Student: The target is a RiboL-PSP-HEPN domain-containing protein from Betaproteobacteria.

Target sequence: MTEEELYRDIASHALAGFQLIEEGLKNYIADYHDKVREFLPVNMVYEHRADEVANAPLGKLVDIFGKINANKQLIVELRSLQSKRNDLAHRALVNLYGPAKNGFDFSRNSTQLGELADDLGRLIEQILVERAELLQHGRLG

Starting minibinder: STVRRIRTRPPTREERGEAWVAVYRALREAIDRGLPLTLETVAAVLEARADRETDPDRIDIYADAIDTVFEQPPLVLPLLAAQ

Backbone model:
């Protein structure tokens, strides 16, 4: 395994990590609407369009999440992810396939991607914690 | 809690990054050797690498990597499944 091949594997996984964040946010938003609907009278209409979030980009998902969840630090960190995704995608393209490839320190940049993977894992866990709290709220004991 | 925690302080951000690199290397070794792709197998590869290491700082990185494997299943399990 070359250092370039390792970097490619790590970059691919980090990019998939952003998709896991999006999936977590979509699941939270869906559960939020289900929870709201659960507490309404039987004859009260509450419509939520599932397609609002189905193909929504990360920035929109974070905006929706920030309107329905009060965890400000989590929201701030989630808002930072779009630029981190764009930077990763651009850096990987340029340094794997561009003319600067031979000057790129794949080992050091793999460590930086590991730091990003750690951030993504922590944020995914925080979204899951928020979702668990939402689902537990108002339950009989 | 993990079985083999030896650090007395939290790892730094860079040490967390190094730990993730070790996870990825262990996963690649497991794939190349045709081993079952489970959390336990990746941890066993990391333990074997730690046993061959003489630098205490590198041994601590392997301990951090094993912790990562068992403490972040929502990110690690999809990685294993994608192989």
């Amino acid at each position: 395994m070359t250092e370039e091949e390792l970097y490619r594997d790590i970059a691919s996984h980090a990019l998939a990590g952003f998709q896991l964040i999006e999936e977590g946010l979509k699941n939270y938003i869906a559960d939020y609407h289900d929870k709201v609907r659960e507490f309404l009278p039987v004859n009260m209409v509450y419509e939520h369009r599932a397609d609002e979030v189905a193909n929504a980009p990360l920035g929109k998902l974070v905006d929706i999440f920030g309107k329905i969840n009060a965890n400000k630090q989590l929201i701030v960190e989630l808002r930072s992810l779009q630029s981190k995704r764009n930077d990763l995608a651009h850096r990987a393209l340029v340094n794997l396939y561009g003319p600067a490839k031979n000057g790129f320190d794949f080992s050091r940049n793999s460590t930086q991607l590991g730091e990003l993977a750690d951030d993504l894992g922590r944020l995914i866990e925080q979204i899951l914690v928020e979702r668990a709290e939402l689902l537990q709220h108002g339950r009989l004991g | 809690s993990t079985v083999r925690r030896i650090r007395t302080r939290p790892p730094t951000r860079e040490e967390r990054g190094e730990a993730w690199v070790a996870v990825y290397r262990a996963l690649r070794e497991a794939i190349d050797r045709g081993l079952p792709l489970t959390l336990e197998t990746v941890a066993a590869v990391l333990e074997a690498r730690a046993d061959r290491e003489t630098d205490p700082d590198r041994i601590d990185i392997y301990a951090d990597a094993i912790d990562t494997v068992f403490e972040q299943p929502p990110l690690v399990l999809p990685l294993l499944a994608a192989q």

Tutor: Every structure and binding outcome here is computed, and none is measured.

Student: What does E18W do to the binder?

Tutor: Predicted binding is reduced. Glu18, in the binder's first helix, rests against the target's Thr111. Tryptophan does the same, finding no new partner for its large ring. The contacts leave the loss unexplained.

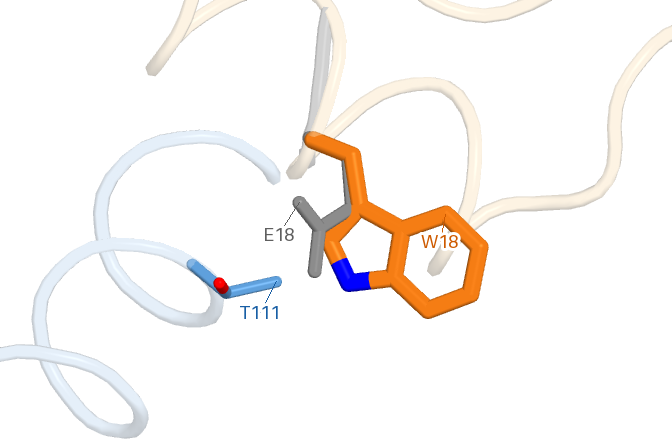
E18W beside Thr111, with the old side chain in gray, the new one in orange and target residues in blue. These views use one predicted model apiece and draw its polar contacts as dashes; the text counts only contacts that most of the models share.

Student: And R13N, in the same helix?

Tutor: It ranks lower than the start. Arg13 forms salt bridges with the target's Glu115 and Asp119, while asparagine only leans on Glu115. A short, neutral side chain probably suits this acidic patch less well.

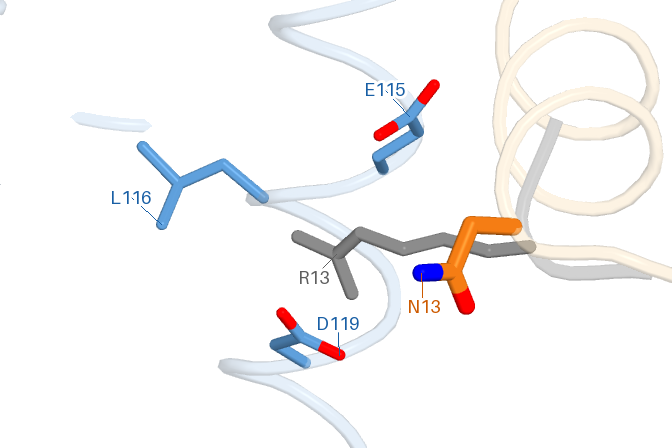
R13N with the target's Glu115, Leu116 and Asp119.

Student: How does D32R+Q72R+L75W fare?

Tutor: It is expected to be a weaker binder. Position 32 stays clear of the target. In the loop before helix 4, Arg72 replaces glutamine's hydrogen bond to the target's Asp118 with a salt bridge, but also lies against the positive Arg122. In helix 4, Trp75 reaches further than leucine, to the target's Leu20 and Ile124, yet loses the backbone hydrogen bond to His13. No single substitution can be blamed.

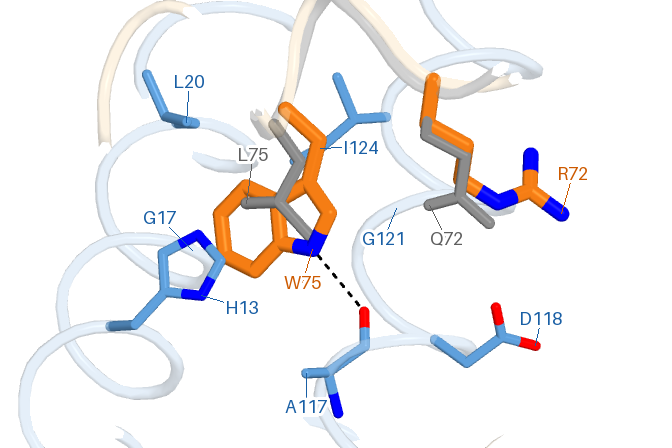
L75W and Q72R with target residues including His13, Leu20, Asp118 and Ile124.

Student: What about R25Y?

Tutor: The modelled interface deteriorates sharply. Arg25, in helix 1, pairs with the target's Glu3 and lies against Leu6. With tyrosine the binder sits differently, and the ring only grazes the target's Glu125. A bulky aromatic may fit the original site poorly.

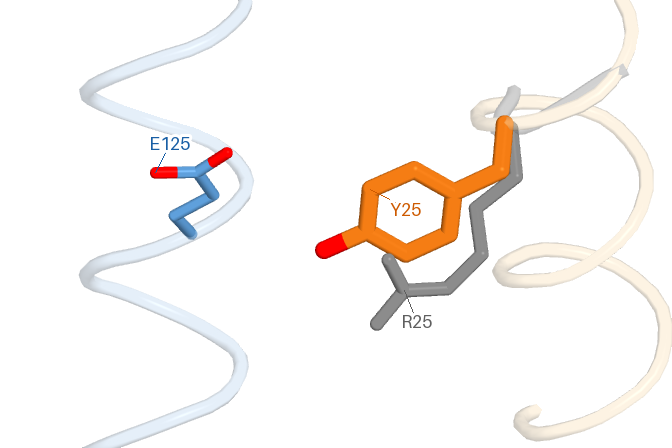
R25Y near the target's Glu125, with the old binder laid onto the new pose.

Student: And E14I+G17E+L75R?

Tutor: This is a predicted loss. The binder again shifts its pose, with Ile14 brushing the target's Leu128, Glu17 pairing with Arg131 and Arg75 with Glu23. These salt bridges apparently do not make up for the original fit, in which Leu75 nestles against the target's His13, Ala117 and Gly121.

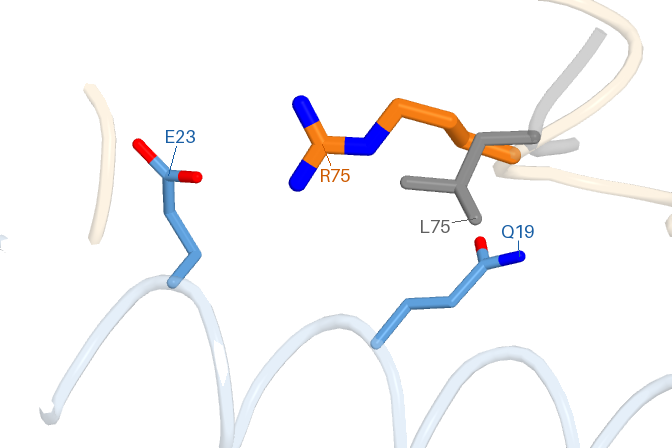
L75R near the target's Gln19 and Glu23, with the old binder laid onto the new pose.

Student: What happens with Y24H?

Tutor: Predicted binding is improved, making this the best design so far. Like tyrosine, His24 in helix 1 sits against the target's Ile10 and His13 and hydrogen-bonds to the latter. The binder's Val21 now reaches Ile10 too. Perhaps the smaller ring lets the helix settle better, though the contacts say little about why.

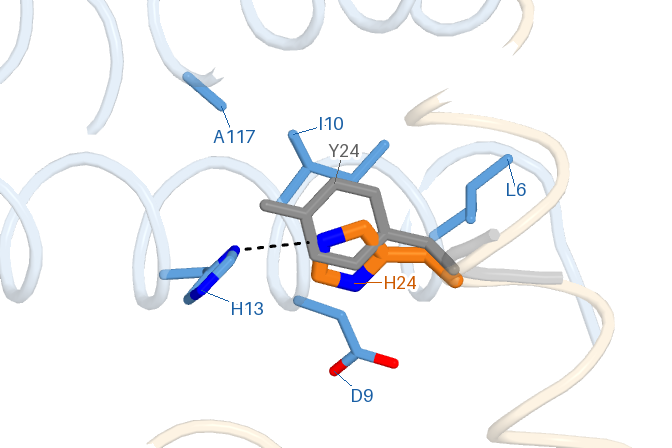
Y24H with target residues including Ile10 and His13.

Student: Starting from that design, what does H24Y+P74N+P78F do?

Tutor: Predicted binding is essentially unchanged. Tyr24 now hydrogen-bonds to the target's Asp9, Asn74 adds hydrogen bonds to Glu125, and Phe78 extends proline's contact with Leu20 to Ala16. Meanwhile the binder's Trp20 and Leu75 lose their hydrogen bonds to the target. Gains and losses may cancel, and the Y24H design stays.

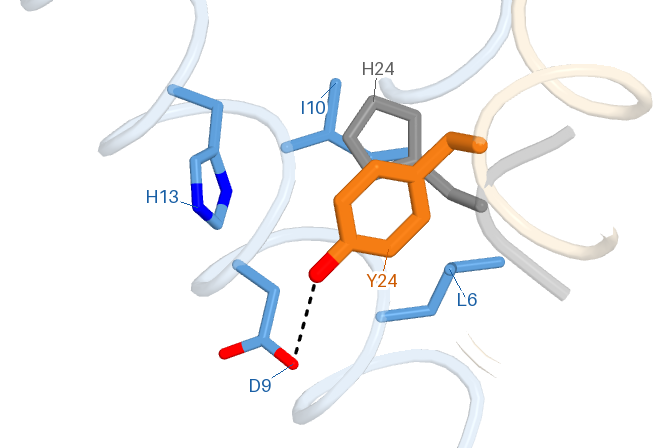
H24Y with the target's Leu6, Asp9, Ile10 and His13.

Student: How about W20N+L75Y+P78S?

Tutor: It ranks about level with the best design so far and is not kept. In helix 1, Asn20 gives up tryptophan's contact with the target's His13 and its hydrogen bond to Asp118. Tyr75 extends to the target's Gly17 and Ile124, and Ser78 trades contact with Leu20 for a hydrogen bond to His13. The ring added at 75 might offset the one removed at 20.

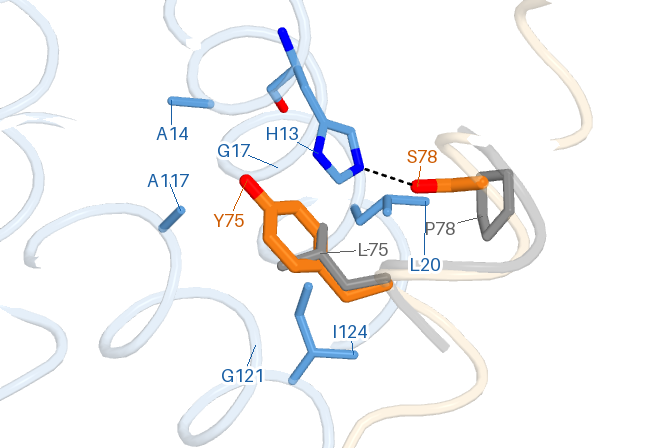
L75Y and P78S with target residues including His13, Gly17, Leu20 and Ile124.

Student: And R13K?

Tutor: There is no real predicted gain or loss, so arginine stays. Lysine lies against the target's Glu115 without arginine's salt bridges. Asparagine lacked them too and ranked lower, which suggests that length or positive charge near the acidic patch matters more than those particular pairings.

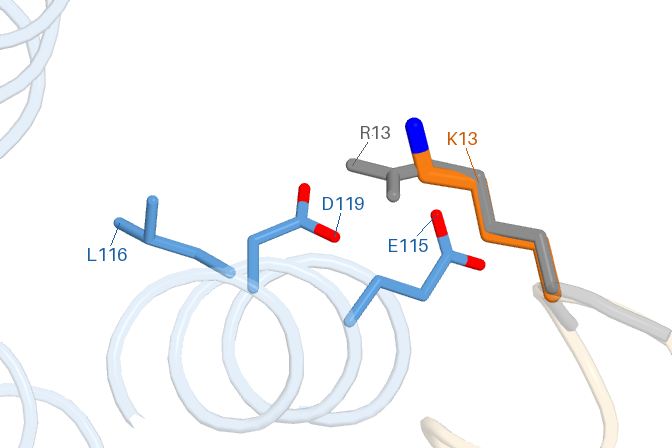
R13K with the target's Glu115, Leu116 and Asp119.

Student: What does V21S do?

Tutor: Predicted binding is greatly reduced. Val21, in helix 1, fits against the target's Ile10 and Ser110, whereas serine only skims them. The binder's Pro74 also loses touch with the target's Glu125. Valine's branched, nonpolar side chain probably fills a space that a small hydroxyl cannot.

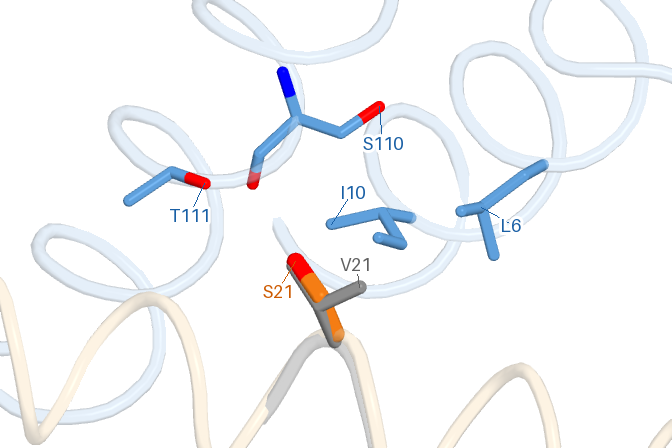
V21S with the target's Leu6, Ile10, Ser110 and Thr111.

Student: And E18Q+R25L+L79M?

Tutor: The modelled interface holds steady, and the mutant is not adopted. Gln18 loses the hydrogen bond that glutamate makes to the target's Thr111 in this design. Leu25 keeps the contact with Leu6 but cannot pair with Glu3, and Met79 meets His13 as leucine does. The Glu3 salt bridge thus looks dispensable, so its loss alone is unlikely to explain R25Y.

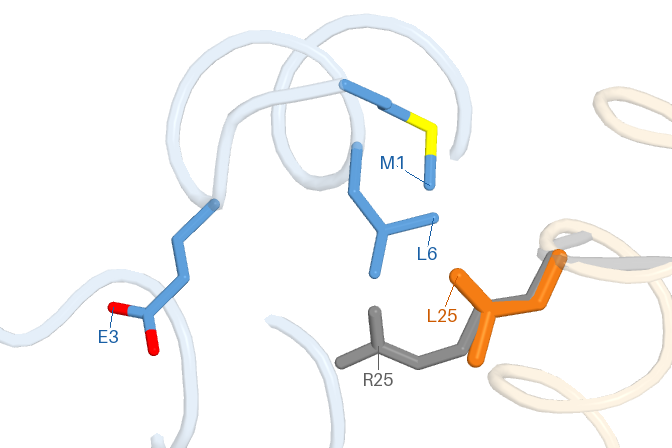
R25L with the target's Met1, Glu3 and Leu6.

Student: What about L79I?

Tutor: The mutant is expected to be a weaker binder. Both side chains touch the target's His13 from helix 4, but the binder's Val21 now loses Ile10. Isoleucine branches next to the backbone, unlike leucine or methionine, and may sit less easily in this helix.

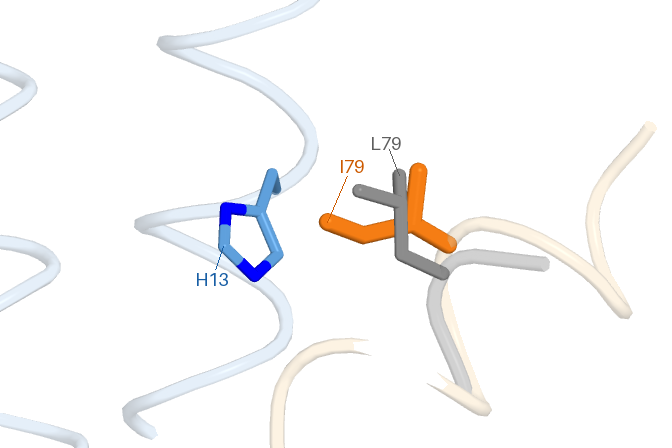
L79I beside the target's His13.

Student: How does W20T+H24W+Q72Y come out?

Tutor: It ranks far lower. Thr20 retains only the target's Gly114 from tryptophan's broad footprint. Trp24 reaches Ala14 and Ala117 but drops the hydrogen bond to His13, and Tyr72 drops the one to Asp118. The binder's Leu75 also parts from the target's His13. Loosening the hold on His13 and Asp118 together is a plausible cause.

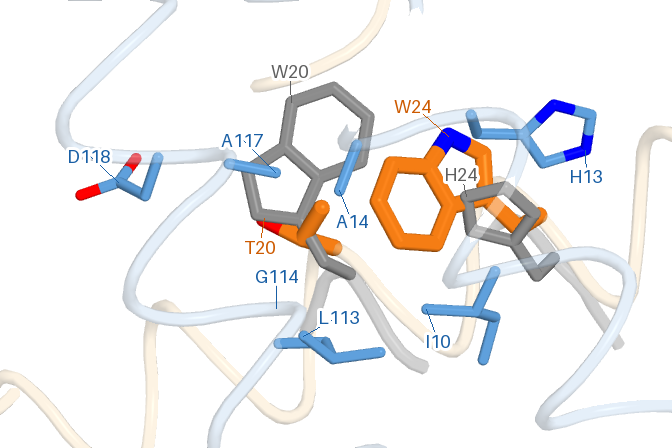
H24W and W20T with target residues including Ile10, His13, Gly114 and Asp118.

Student: And R49A+P74A+L75F?

Tutor: This is a predicted gain, and it becomes the best design so far, with His24 retained. Phe75 keeps leucine's contacts, including the backbone hydrogen bond to the target's His13, and spreads onto Gly17, Leu20, Leu120 and Ile124. Target glycines leave room for a flat ring, and the aliphatic residues offer it a nonpolar surface. Ala74 exchanges proline's packing for a backbone hydrogen bond to the target's Glu125, as alanine's free amide NH permits. Position 49, in helix 2, makes no lasting contact. Both helix 4 substitutions could help, but their effects cannot be separated.

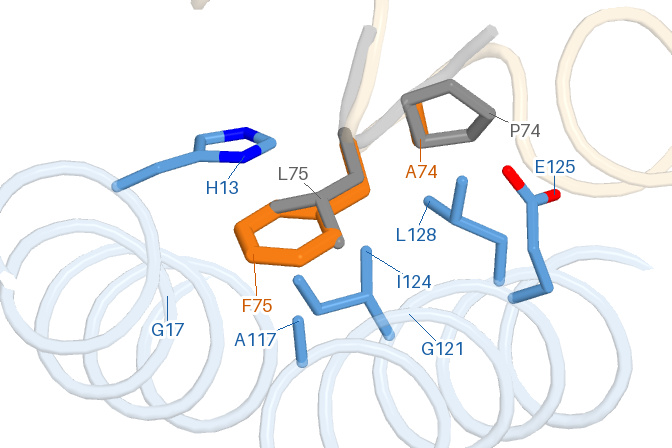
L75F and P74A with target residues including His13, Gly17, Ile124 and Glu125.

Student: On that background, what does R13H+G17Q+Q72R do?

Tutor: It brings a large predicted loss. The binder's His13 has a hydrogen bond to the target's Glu115 in place of arginine's salt bridges. Gln17 presses against Thr111, Gly114 and Glu115, which glycine hardly touches. Arg72 lies by the target's Arg122 with no bond to Asp118, and the binder's Trp20 loses its Asp118 hydrogen bond too. Crowding and charge repulsion may both contribute.

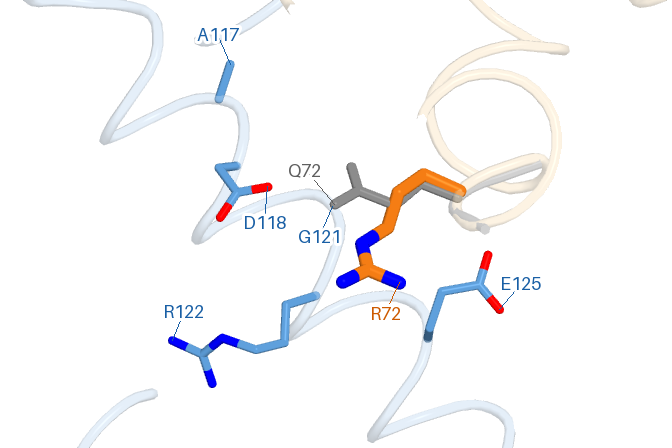
Q72R with target residues including Asp118, Gly121 and Arg122.

Student: What about R25Q+Q72E+F75Q?

Tutor: Predicted binding is reduced. Gln25 still touches the target's Leu6 but no longer pairs with Glu3. Glu72 puts a negative charge beside the target's Asp118, where glutamine makes a hydrogen bond. Gln75 bonds to the backbone of Ala117 but abandons most of the nonpolar surface that phenylalanine covers. Either of the last two changes could account for the drop.

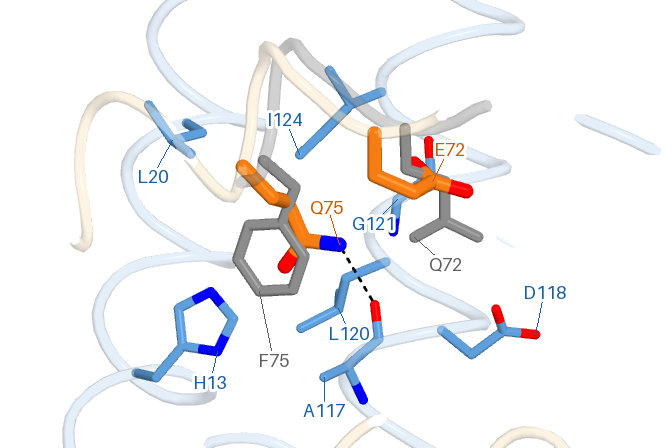
F75Q and Q72E with target residues including His13, Ala117, Asp118 and Ile124.

Student: And R16Y+E71R+F75V?

Tutor: The modelled interface deteriorates badly. Tyr16, in helix 1, still touches the target's Asp118 but cannot form arginine's salt bridge. Position 71, in helix 3, loses only a faint contact with Glu125. Val75 reaches just the target's His13, so a charge pair and most of the ring's packing disappear together.

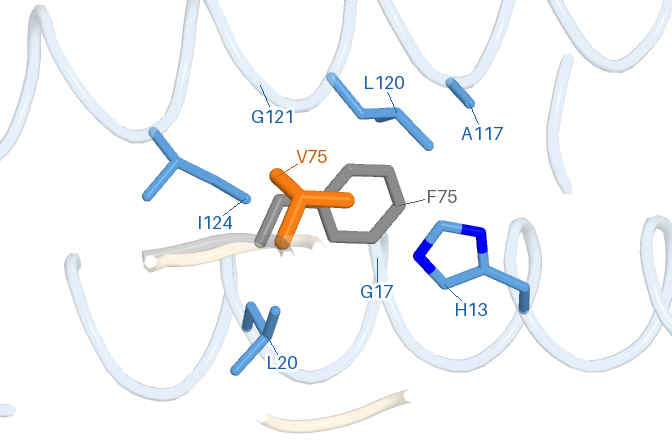
F75V with target residues including His13, Leu20, Leu120 and Ile124.

Student: How does T8P+E18Q+P73S fare?

Tutor: Predicted binding is about unchanged, and nothing is carried forward. Position 8 is in a loop with no persistent target contact. Gln18 only brushes the target's Thr111, and Ser73 replaces proline's packing against Glu125 with a backbone hydrogen bond. These positions seem to tolerate such changes.

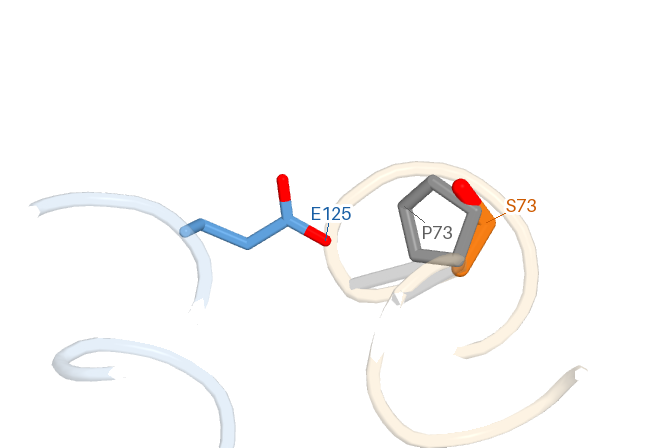
P73S beside the target's Glu125.

Student: And R16K+G17K+E71Q?

Tutor: It is expected to be a much weaker binder. Lys16 keeps the salt bridge to the target's Asp118, Lys17 grazes Gly114, and Gln71 is as marginal as glutamate. The binder's Arg13 loses its pairing with Asp119, and Gln72 its contact with Glu125. These changes hardly explain so large a drop. Every mutant replacing the binder's Gly17 ranks lower, hinting at limited room there, though none changes it alone.

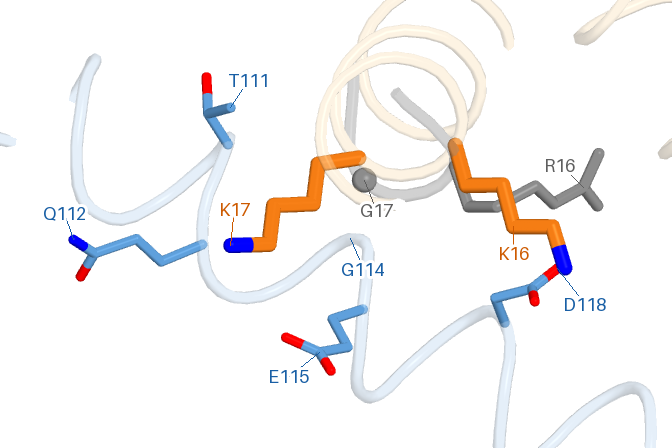
R16K and G17K with target residues including Gly114, Glu115 and Asp118.

Student: Which design is best overall?

Tutor: The one carrying Y24H+R49A+P74A+L75F. It ranks far higher than the start, and its interface is predicted with confidence.

Final sequence: STVRRIRTRPPTREERGEAWVAVHRALREAIDRGLPLTLETVAAVLEAAADRETDPDRIDIYADAIDTVFEQPAFVLPLLAAQ

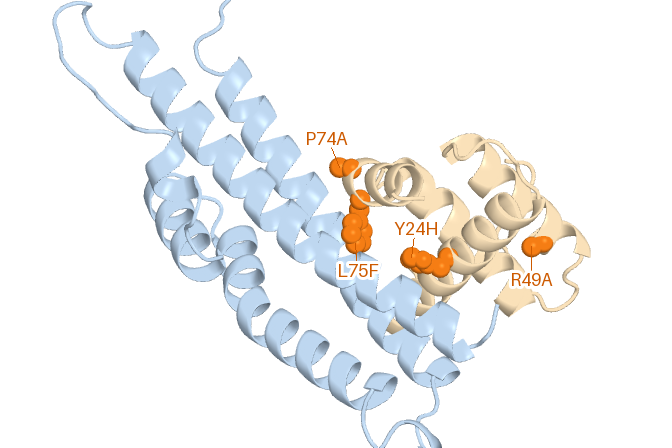
The final complex, with the target in pale blue, the binder in pale orange and side chains that differ from the start as orange spheres.

Student: So what does this target want from a binder?

Tutor: The predictions favor helices 1 and 4 closing around the target's His13. In helix 1, they favor nonpolar valine at 21 and histidine at 24, with Trp20 lying across the target's Gly114 and Ala117. A long, positive side chain suits position 13, facing the target's Glu115 and Asp119. The binder's Arg16 and Gln72 engage Asp118, and its Arg28 pairs with Asp9, though that pairing is untested.

In helix 4, the favored combination has phenylalanine at 75 covering the target's Gly17, Leu20 and Ile124, and a backbone NH at 74 available to Glu125. Leucine suits 79, where methionine appears tolerable.

The predictions disfavor tryptophan at 18, asparagine at 13, serine at 21, tyrosine at 25 and isoleucine at 79. On the weaker evidence of combined substitutions, they also argue against replacing the binder's Gly17, putting a charge at 72, or using a small, charged or flexible polar side chain at 75.